Nanobody recognition of a mixed polar and hydrophobic site on peptide deformylase

A surface that mixes hydrocarbon with charge poses a double problem: a partner has to cover the nonpolar groups while compensating any polar group that it strips of water. This site on peptide deformylase from the Rhizobium/Agrobacterium group was such a surface, with aliphatic side chains, a proline-rich loop and exposed carboxylates.

Target sequence: MTVRKIVSSLNRMLRQRSALVSLEDRTIGALVKDMLDTMYAAGGLGLAAVQIGVLKQVIVVDLSGGVPPSPQIFINPEVIEASGEQVVFREGCLSLPGVMVNVKRPANVHVRYRSIDGEVSEIMAHGLLAICLQHEIDHLDGVLITDHVSPEEF

Starting nanobody sequence: EVQLVESGGGVVQPGRSLRLSCAASGFSLSSYNMHWVRQAPGKGLEWIGNILYFDYKMYNPSLKSLVTISRDDSTNTLYLQMNSLRAEDTAIYYCARLGRKFGIPWDFDYWGKGTLVTVSS

Every structure and every effect on binding described here was predicted by computation, and none was measured. Residues are numbered sequentially along each chain, without an antibody scheme. Each candidate was made from, and compared with, the best design up to that point, called the reference.

In the starting complex, the binder's CDR2 placed F54 against target V32, L36, I73 and I116, Y56 along a target helix, and M58 against target Y40, P69 and P71. Binder H35, W47 and W106 met the proline-rich loop around target P68.

D55E, when placed in the starting design, shifted predicted binding very unfavorably. Binder D55, in CDR2, had only grazed target K33, and the glutamate variant could not be placed reliably on the target. The substitution kept the charge and added one methylene, so that marginal contact did not explain the size of the loss.

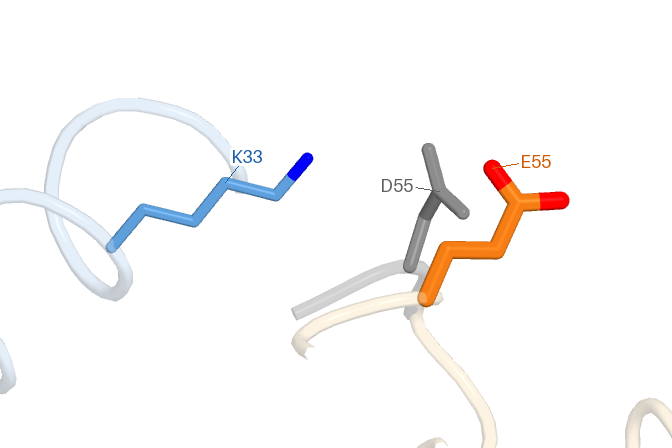
Binder substitution D55E near target K33, with the old side chain gray, the new one orange and the target residue blue. The close-ups each come from a single predicted structure, whose polar contacts are dashed; the text follows the consensus of the predictions, so the two can differ.

The predicted grip of the N50K/Y56V variant loosened greatly. Binder N50 had merely brushed target P69, whereas Y56 had lain against target K33, L36 and D37 and hydrogen-bonded to D37. No dependable binding geometry emerged. Valine has neither the reach nor the hydroxyl of tyrosine, which offered a plausible cause, although the new lysine may have contributed.

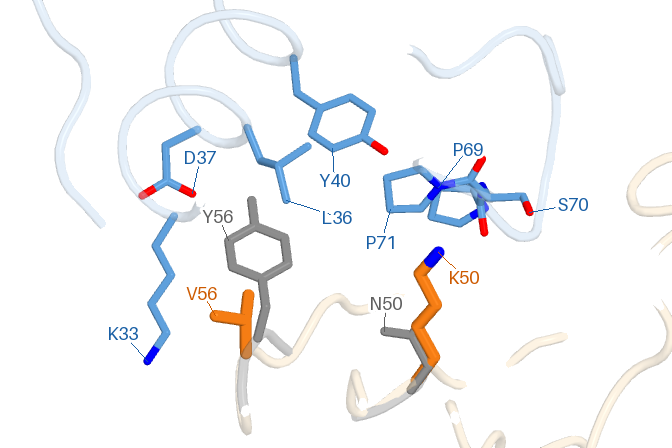
N50K/Y56V laid onto the earlier pose, with target K33, L36, D37, Y40 and P69.

The modeled complex suggested that R100K tightened binding relative to the reference. In CDR3, the arginine had made only glancing contact with target E119, and the lysine had no steady partner. The positive charge was conserved, and the contacts left the gain unexplained. R100K was carried forward.

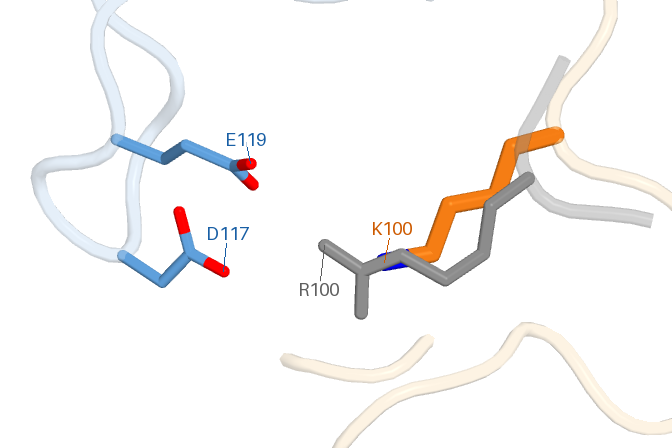
R100K beside target D117 and E119.

N50M/W106L yielded a binder predicted to grip less firmly than the new reference. Binder M50 gained packing against target P69 and P71, while binder M58 lost its contact with P71. In CDR3, L106 still met target P68 but lacked the tryptophan's hydrogen bond to the backbone of target V67, since a leucine side chain has no donor. The added contacts apparently did not repay the losses, though the two effects could not be separated.

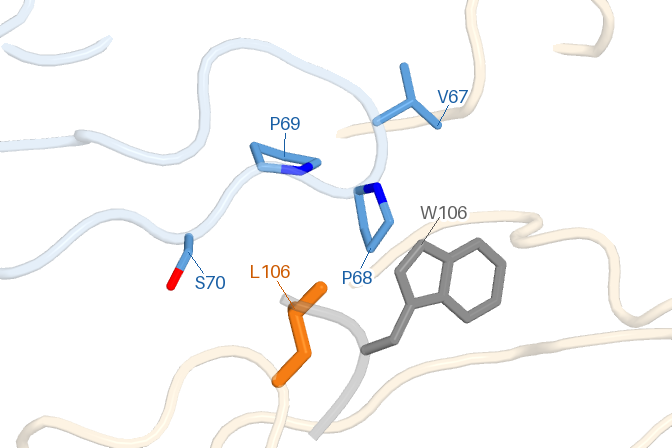
W106L beside target V67, P68, P69 and S70.

The computed affinity conferred by G103P/W106Y trailed that of the reference by a wide margin. Binder G103 had lightly touched target S70, W106 had engaged the same loop, and the variant had no well-defined position on the target. Proline may have forbidden a backbone shape open to glycine, or tyrosine may have been a poor substitute for the indole.

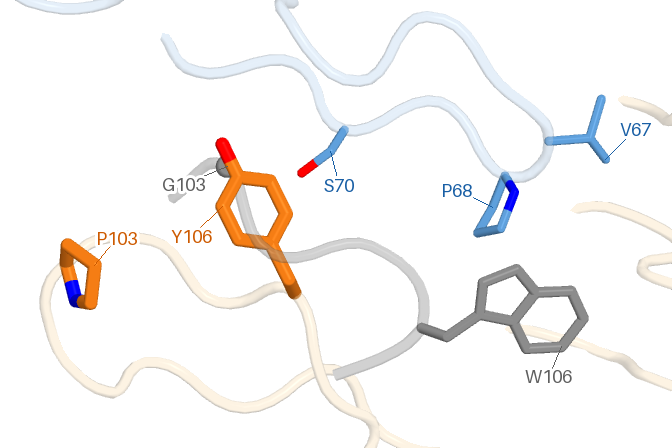
G103P/W106Y laid onto the earlier pose, with target V67, P68 and S70.

F102S, placed in the reference, shifted predicted binding unfavorably. The binder's phenylalanine, in CDR3, had rested on target Q72, whereas the serine touched target I123. Binder W106 also moved its hydrogen bond from the backbone of target V67 to that of P68. Removing the ring thus appeared to reseat CDR3, at a cost in this sequence background.

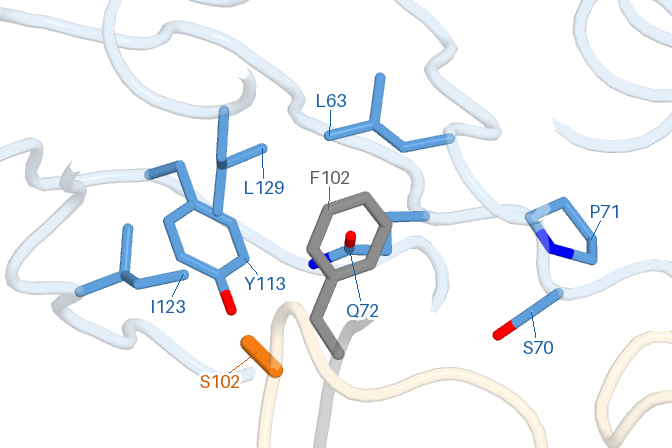
F102S among target residues including Q72, I123 and L129.

The modeled grip of the F54I variant loosened sharply. Isoleucine kept the contacts with target V32 and I116 but lost those with L36 and I73, and the hydrogen bond from binder W106 to target V67 also disappeared. Hydrophobicity alone seemed insufficient, probably because a shorter, branched side chain could not span the aliphatic patch as the ring had.

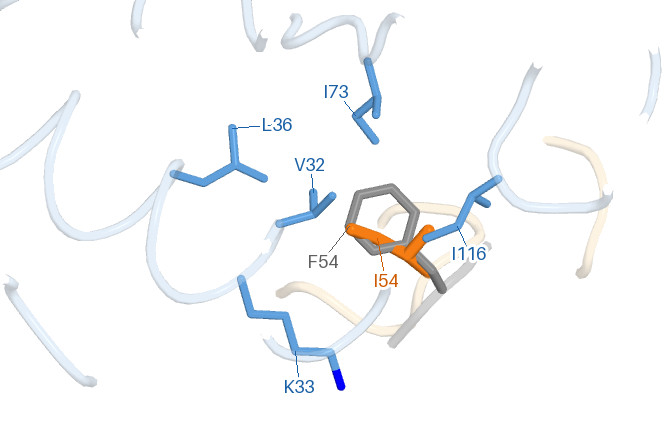
F54I with target V32, K33, L36, I73 and I116.

Modeling suggested that Y53S loosened binding relative to the reference. This CDR2 tyrosine had lain against target I116 and D117, which serine scarcely reached. Contacts also shifted elsewhere, with binder L52 gaining target P71 and binder W47 losing target V67. The ring probably supplied a broad covering surface that a small hydroxyl side chain could not replace.

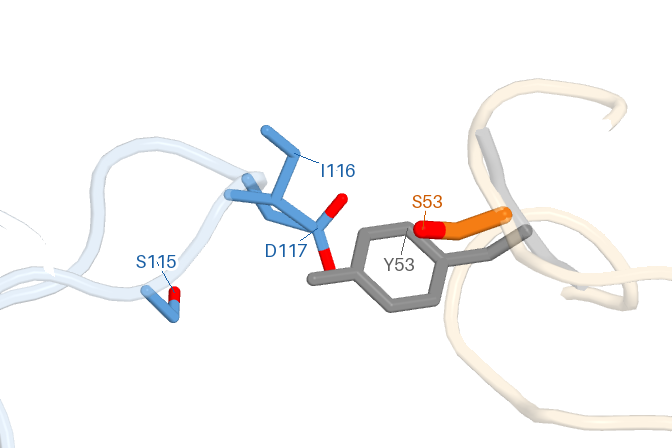
Y53S beside target S115, I116 and D117.

N50P/F102Y yielded a binder expected to grip far less firmly. Binder N50 had no persistent contact in the reference, F102 had rested on target Q72, and the variant's placement was too uncertain to interpret. Proline might have distorted the base of CDR2, but a penalty from the added tyrosine hydroxyl could not be excluded.

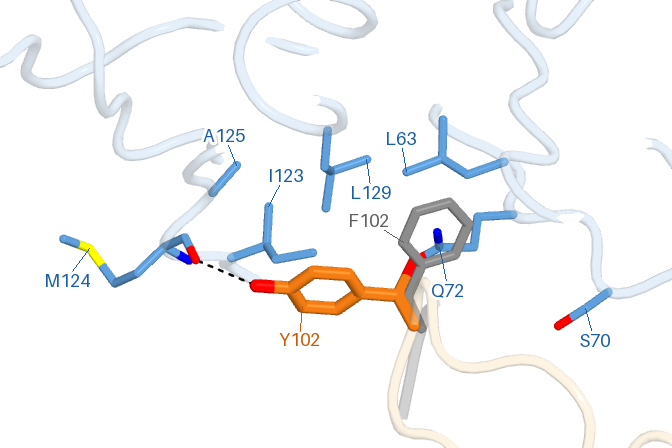
F102Y with target residues including S70, Q72, I123 and L129.

The predicted affinity conferred by M58L/F102L fell far below that of the reference. Binder M58 had bridged target Y40, P69 and P71, while F102 had met target Q72. No trustworthy complex was obtained. Leucine is shorter and more branched than methionine and lacks the flat face of phenylalanine, so either substitution could have spoiled the fit despite remaining nonpolar.

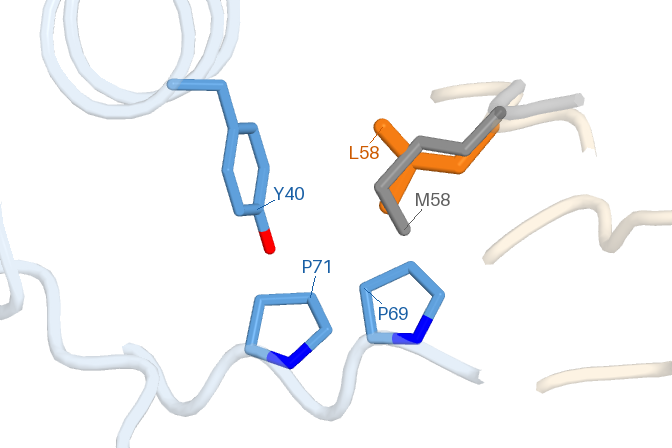
M58L with target Y40, P69 and P71.

F54M, introduced into the reference, shifted computed binding very unfavorably. The ring had joined target V32 and L36 on the helix to I73 and I116, and the methionine variant found no convincing orientation. Together with the isoleucine result, this suggested that the patch needed the breadth and rigidity of an aromatic ring.

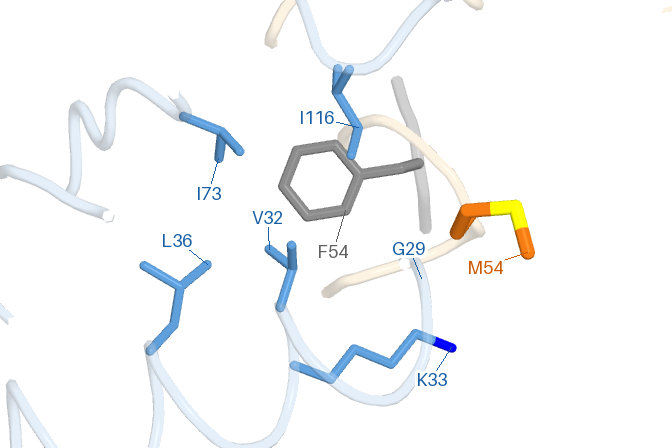
F54M with target G29, V32, K33, L36, I73 and I116.

The predicted grip of the L98S/I104Y variant tightened. Neither CDR3 position had made steady contact before; afterward S98 still made none, and Y104 only skimmed target S70. The larger changes lay elsewhere. Binder K100 formed a salt bridge with target D117 and binder Y53 hydrogen-bonded to the backbone of target I116, although W106 lost its bond to target V67. The benefit was probably indirect, through the shape of CDR3, and could not be assigned to either substitution alone. Both entered the reference.

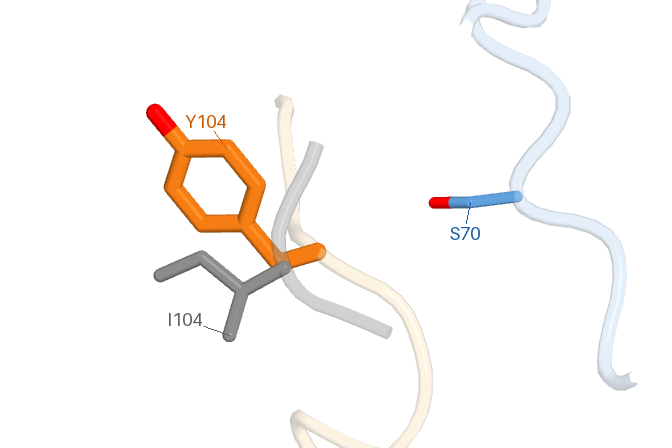
I104Y beside target S70.

The modeled complex indicated that G99D/F102S tightened binding relative to this reference. Binder D99, like the glycine, had no steady target contact. S102 gave up the phenylalanine's packing against target Q72, I123 and L129, along with a backbone hydrogen bond to Q72. In exchange, binder K101 gained a salt bridge with target E119, and the backbone of binder Y104 hydrogen-bonded to target S70 in place of that of G103. Because F102S alone had been unfavorable earlier, either D99 outweighed its cost or the altered loop accommodated serine differently. The pair was carried forward.

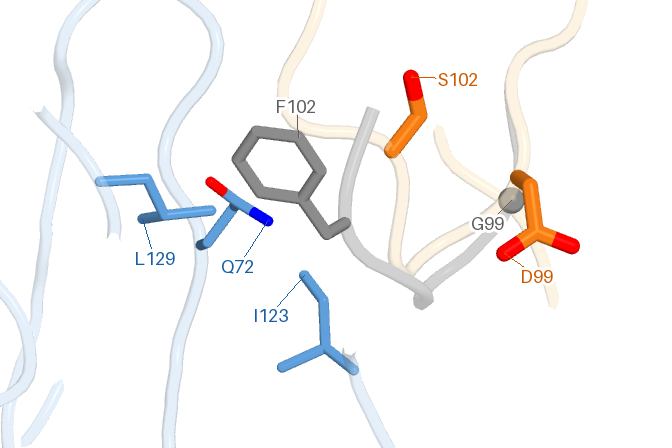
G99D/F102S with target Q72, I123 and L129.

K100T/K101N yielded a binder predicted to grip about as firmly as the reference. The lysines' salt bridges to target D117 and E119 vanished, and T100 found no regular partner. Binder N101, however, packed against target Q72 and formed hydrogen bonds with Q72, Y113 and the backbone of I73. A neutral polar network apparently compensated for the ion pairs. The reference kept its lysines.

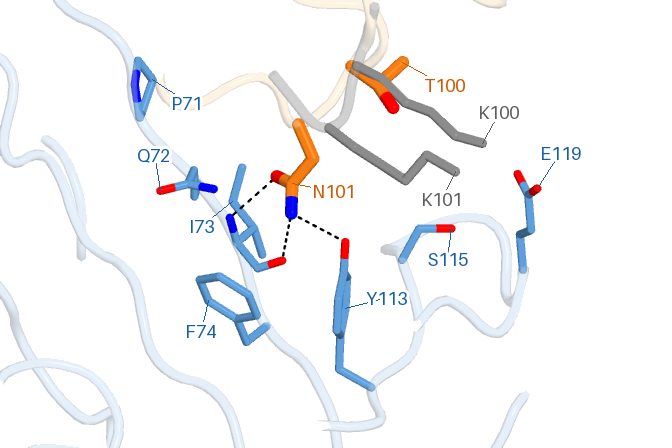
K100T/K101N with target residues including Q72, I73, Y113 and E119.

The expected affinity conferred by F54G trailed far behind that of the reference. Binder F54 had contacted target V32, K33, L36, I73 and I116, with a backbone hydrogen bond to K33, and the variant could not be positioned with confidence. Glycine presumably left the patch uncovered and may also have made CDR2 more flexible.

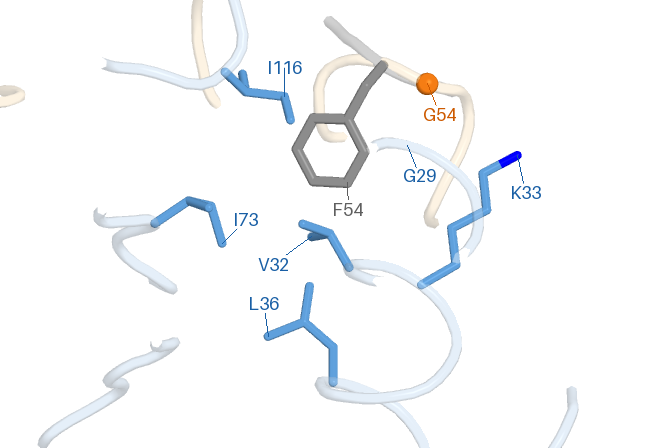
F54G with target G29, V32, K33, L36, I73 and I116.

The best design in the series carried L98S/G99D/R100K/F102S/I104Y, all in CDR3. Its interface was modeled with confidence, and its predicted binding was far better than that of the start.

Final sequence: EVQLVESGGGVVQPGRSLRLSCAASGFSLSSYNMHWVRQAPGKGLEWIGNILYFDYKMYNPSLKSLVTISRDDSTNTLYLQMNSLRAEDTAIYYCARSDKKSGYPWDFDYWGKGTLVTVSS

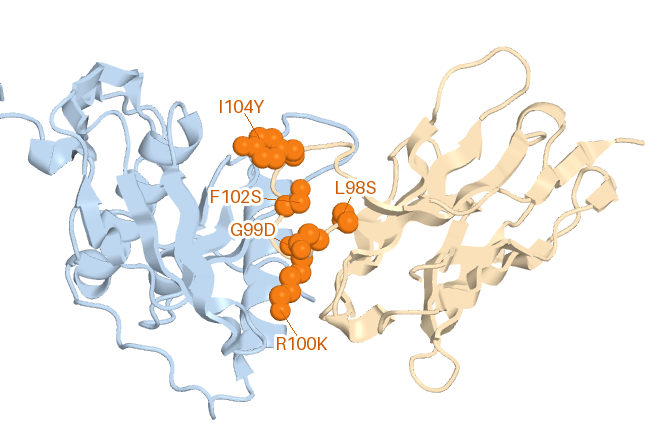
The whole final complex, with the target pale blue, the binder pale orange and side chains that differ from the start as orange spheres.

Overall, the predictions favored a binder with an aromatic CDR2: F54 across the target's aliphatic patch, Y53 over target I116 and D117, and Y56 along the helix with a hydrogen bond to target D37. Binder M58, W47, P105 and W106 supplied nonpolar surface for the proline-rich loop. In CDR3, the predictions accepted either lysines at 100 and 101 facing target D117 and E119, or a neutral pair in which N101 hydrogen-bonded to the neighboring target strands. They also favored S98 with Y104, and then D99 with S102, as combinations.

The predictions argued against nonaromatic replacements for binder F54, serine at 53, glutamate at 55, and serine at 102 without the accompanying loop changes. Replacing binder N50, Y56, M58 or W106, or putting proline at 103, was also disfavored, although that evidence came only from paired substitutions.